# A minibinder against a DUF4351 domain-containing protein from Cyanophyceae

Target sequence: MKTDSIFYQIFLKFPRSFFDLIGESSTAVDNYQFTSREVKQLSFRLDGLFLPTGEETDLPFYLVEVQFQPDPDFYYRLFSEFFLVLKQYKPPYPWQIVVIYASRQIEREQSLHFGDFLGLSRIRRIYLDELGQAANSSLGIGVIKLVVESQEQAVSVAQALIEQTKNQLTDETIQKNLIDLIENIIVYKFPLKSREEIEAMFNLSDLKQTKVYQEALAEGEEKGIILGKQQGEANLVLRLLTRRFGEISPTLVEGIRGLSVEQLEDLAEALLDFRSEEDLRQWLQVNR

Starting binder: MSDDDEWLRQAYAYFLAFDKRRAEARARARDGGDDGDDDPPPWTEEDEEFFDRVFERFQELLQ

All structures here were computed, and every change in binding is a model's prediction of how good a variant's interface is, not a measurement.

## Charged and hydrophobic contacts along the binder's helices

The first step swapped D to Q at position 19 of the binder and was expected to hurt binding badly. In helix 1, D19 had made a hydrogen bond to the target's W95 and a salt bridge with its R122. Glutamine lacks the charge for that bridge, a plausible cause, although the variant could not be placed reliably enough to check. The starting design remained the template.

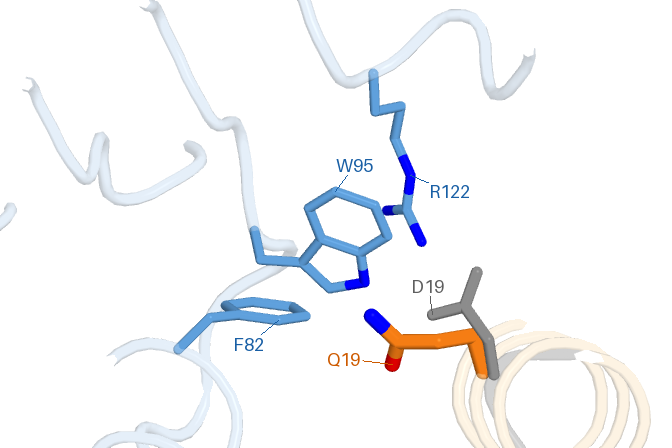
D to Q at position 19, with the old side chain in gray, the new one in orange, and target residues F82, W95 and R122 in blue. Dashes in these pictures mark polar contacts in a single prediction; the text counts only contacts that most of the models share.

L to M at position 62, at the end of helix 2, made little predicted difference and was not kept. Methionine, another flexible hydrophobic residue, lay against the target's D73, Y76 and R77 just as leucine had.

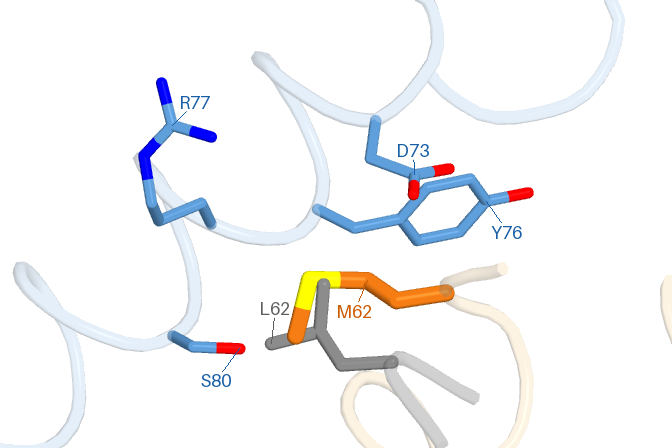
L to M at position 62, beside target residues D73, Y76, R77 and S80.

Next came E to W at position 48, which was expected to hurt severely. This helix 2 glutamate had formed salt bridges with the target's K87 and K90. The model found no trustworthy arrangement for the variant, but a bulky, neutral indole would be a poor substitute for an acid between lysines.

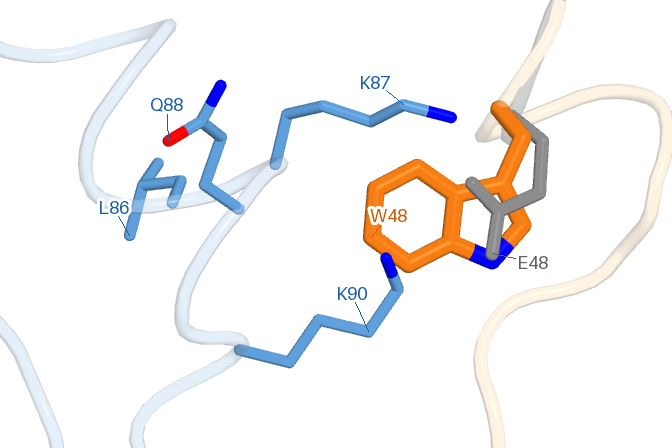
E to W at position 48, near target residues L86, K87, Q88 and K90.

Swapping D to E at position 5 left predicted binding essentially level, so the template stood. Aspartate had only grazed the target's L112 and H113. The longer glutamate settled against L112, to no evident benefit.

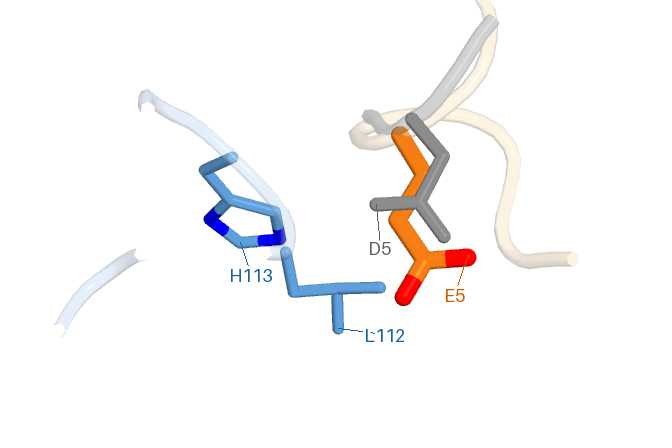
D to E at position 5, with target residues L112 and H113.

With F to L at position 51, the model expected a heavy loss. The helix 2 phenylalanine had rested on the target's F83, L86 and K87. Leucine is also hydrophobic but probably covers too little of that surface, though the variant's placement was too uncertain to confirm this.

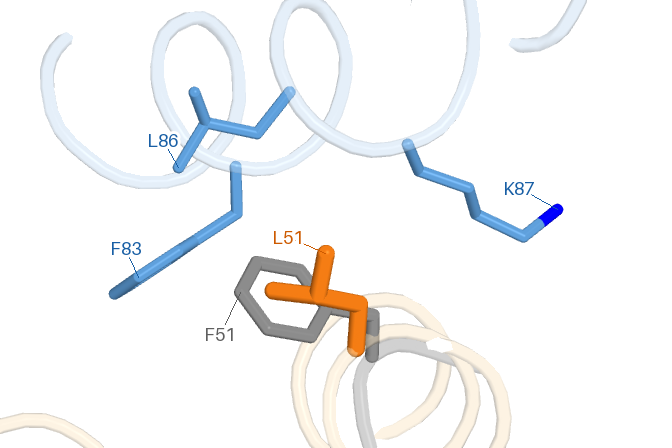
F to L at position 51, facing target residues F83, L86 and K87.

## Around the target's H113 and K87

The swap of L to F at position 8 was expected to help, and this variant became the template. Leucine in helix 1 had touched the target's H113, whereas phenylalanine reached F114 as well, so broader aromatic packing was the likely gain. Elsewhere, the binder's E48 picked up a backbone hydrogen bond with the target's K87, and the binder's F58 lost touch with the target's Y76.

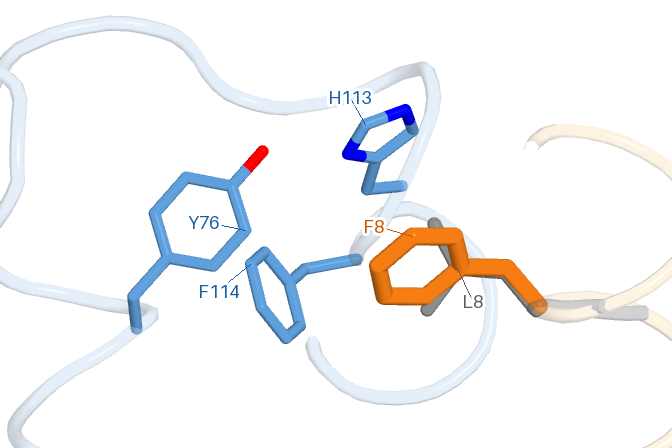
L to F at position 8, among target residues Y76, H113 and F114.

On this template, E to H at position 48 was expected to hurt greatly. Glutamate had engaged the target's K87 and K90, but histidine merely brushed K90, and the binder's F8 slipped off the target's F114. New contacts from the binder's Y12 to the target's D116 backbone, and from its F15 to the target's L86, did not compensate. The missing negative charge seemed the main problem.

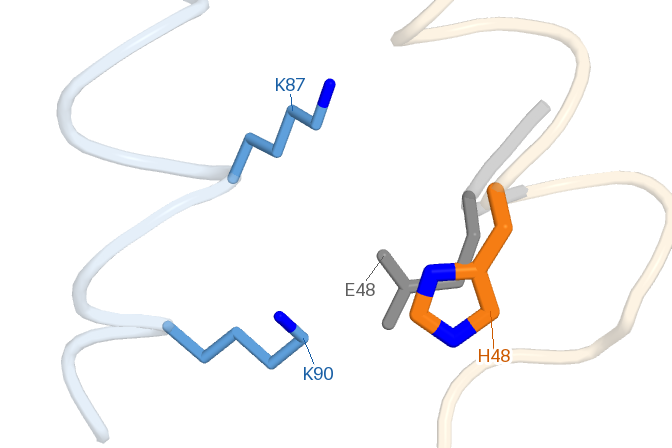
E to H at position 48, next to target residues K87 and K90.

E to W at position 48, now with F8 in the binder, again brought a steep predicted loss. No dependable complex emerged, but like histidine, tryptophan cannot form salt bridges with the target's lysines. Both replacements pointed to a need for an acid here.

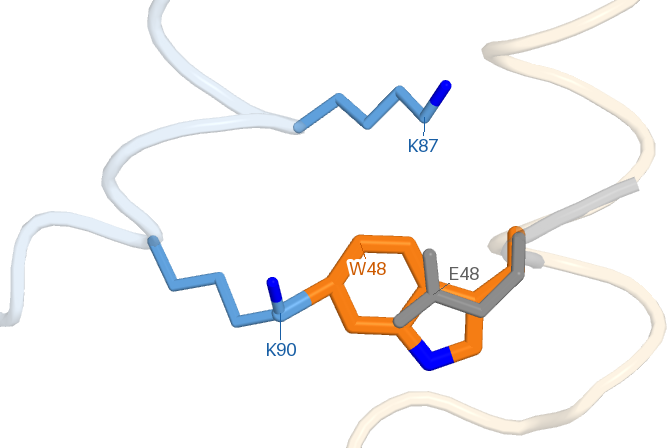
E to W at position 48, with target residues K87 and K90.

E to R at position 6 was predicted to be about neutral and was left behind. Neither side chain at this helix 1 position made a lasting contact with the target, which probably explains why even a charge reversal mattered so little.

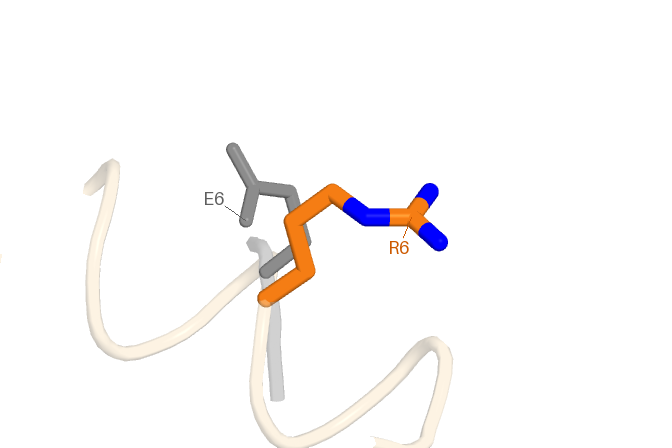
E to R at position 6, with no target residue near enough to draw.

Changing F to I at position 55 was expected to help, giving a new template that carried both F8 and I55. In the previous template, this helix 2 phenylalanine had contacted only the target's L84, while isoleucine nestled against F83, L84 and K87. The compact, branched side chain apparently fitted better. The binder's F15 also reached the target's L86, and the binder's R26 no longer sat close to the similarly charged R122 of the target.

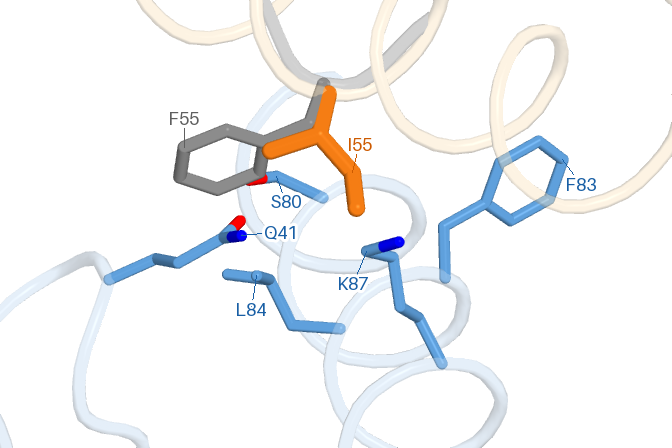
F to I at position 55, near target residues S80, F83, L84 and K87.

## Helix 1, between the target's W95 and L112

D to Q at position 19, repeated on this template, was expected to hurt, though less drastically than before. Glutamine still leaned on the target's W95 but lost both the hydrogen bond to it and the salt bridge with R122. The binder's R26 also left the target's P94. Staying in contact was apparently no substitute for aspartate's polar interactions.

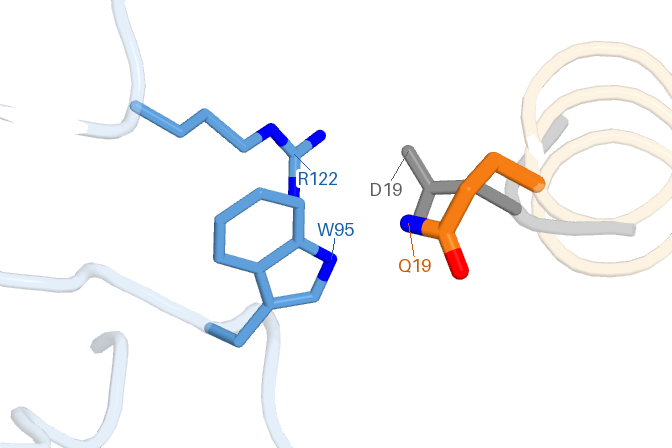
D to Q at position 19, beside target residues W95 and R122.

The prediction hardly moved for D to T at position 5, and the swap was not retained. Threonine touched the target's L112 as aspartate now did, suggesting that the acid was dispensable. The binder's R26 drifted back toward the target's R122 without obvious cost.

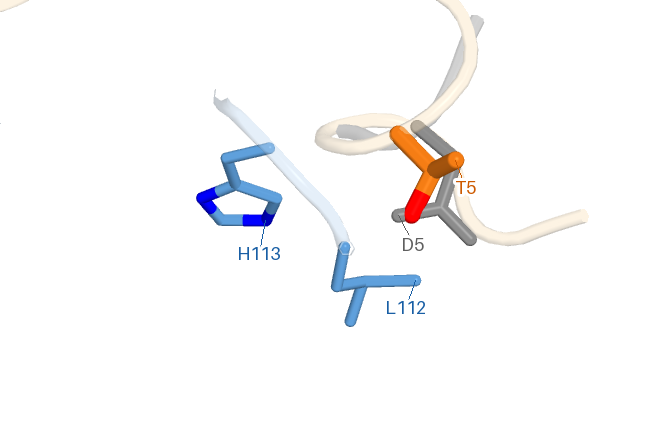
D to T at position 5, near target residues L112 and H113.

F to Y at position 15 was expected to hurt. Phenylalanine had sat among the target's F82, F83, L86, W95 and F117. Tyrosine kept the aromatic neighbours and hydrogen-bonded to W95, but it lost L86, and the binder's D19 stopped resting against W95. The hydroxyl may have disturbed a snug hydrophobic site more than its new bond repaid.

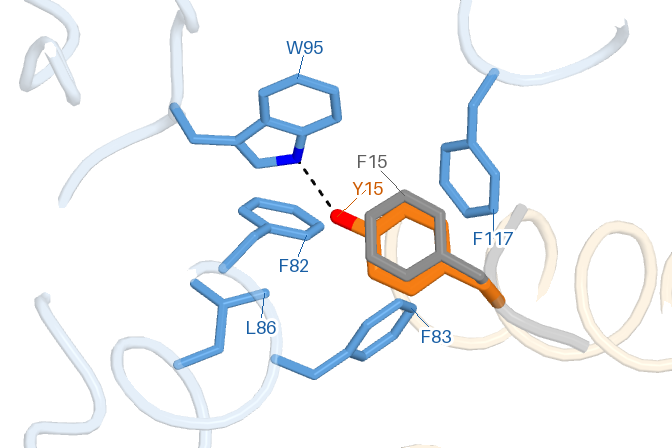
F to Y at position 15, surrounded by target residues F82, F83, L86, W95 and F117.

Another try of D to E at position 5 was again expected neither to help nor to hurt, and aspartate stayed. Both acids met the target's L112, so the extra length added nothing apparent.

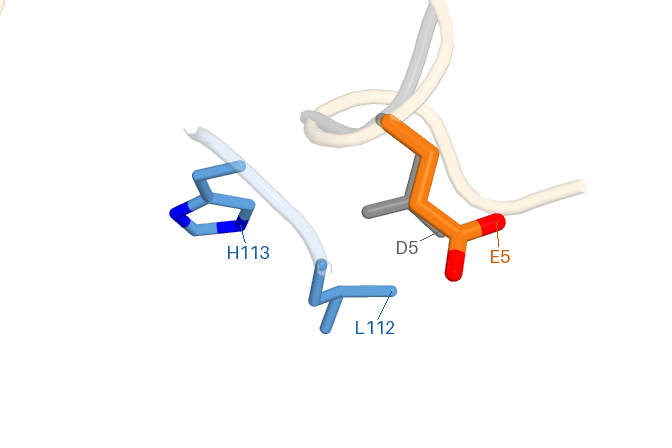
D to E at position 5, alongside target residues L112 and H113.

## The C-terminal stretch of helix 2

L to Y at position 62 left the predicted binding much as it was, and the template was unchanged. The ring met the same target residues as leucine, D73, Y76 and R77. Together with the methionine result, this suggested room for quite different shapes.

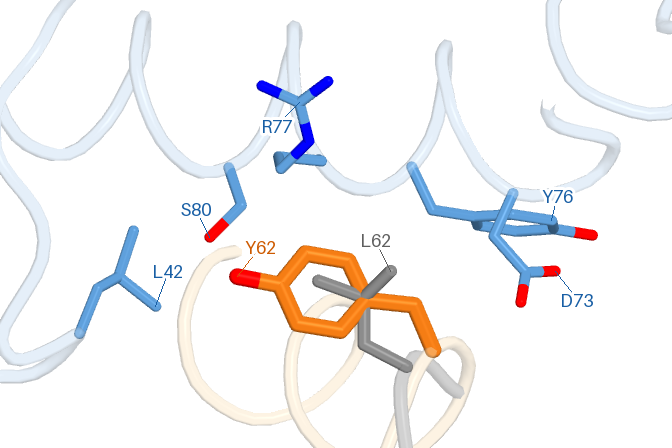
L to Y at position 62, with target residues D73, Y76, R77 and S80.

For Q to I at position 59, the model expected no real change, and glutamine was retained. Both side chains lay against the target's L42, so a more hydrophobic partner seemed to offer little. The binder's R26 again approached the target's R122.

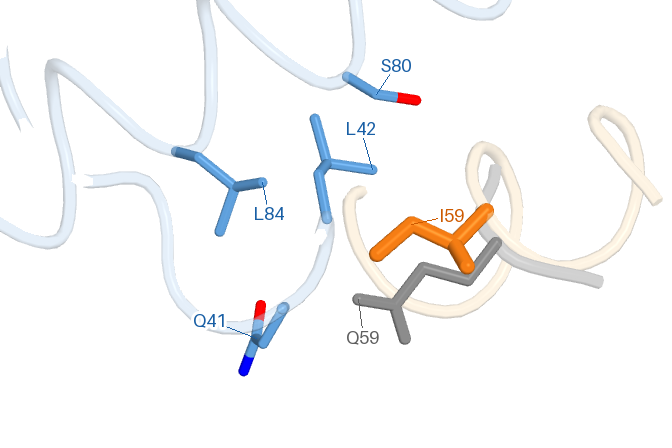
Q to I at position 59, near target residues Q41, L42, S80 and L84.

## The interface as a whole

The best design carried two swaps, L to F at position 8 and F to I at position 55. It was expected to bind far better than the start, and its interface was modelled with confidence.

Final binder: MSDDDEWFRQAYAYFLAFDKRRAEARARARDGGDDGDDDPPPWTEEDEEFFDRVIERFQELLQ

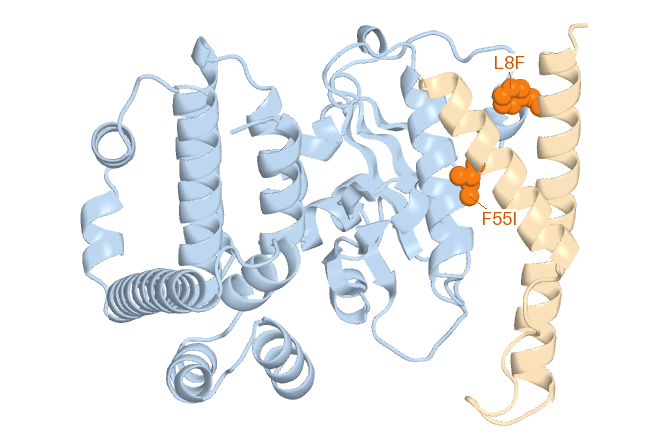
The whole final complex, with the target in pale blue, the binder in pale orange, and side chains that differ from the start as orange spheres.

The predictions favor a closely fitted hydrophobic core. On the binder, that means phenylalanine at position 8 against the target's H113 and F114, at 15 in the cluster around F82, W95 and F117, and at 51 over F83, L86 and K87. Position 55 favors the smaller isoleucine beside the target's F83 and L84. The binder's Y12, W43 and F58 also cover hydrophobic surface, but were never varied.

Around that core, the predictions favor acids opposite the target's basic residues: D19 for R122 and W95, and E48 for K87 and K90. They argue against neutralizing either acid, shrinking the binder's F51 to leucine or adding a hydroxyl to its F15. Binder positions 5, 6, 59 and 62 tolerated the swaps tried, with no predicted gain.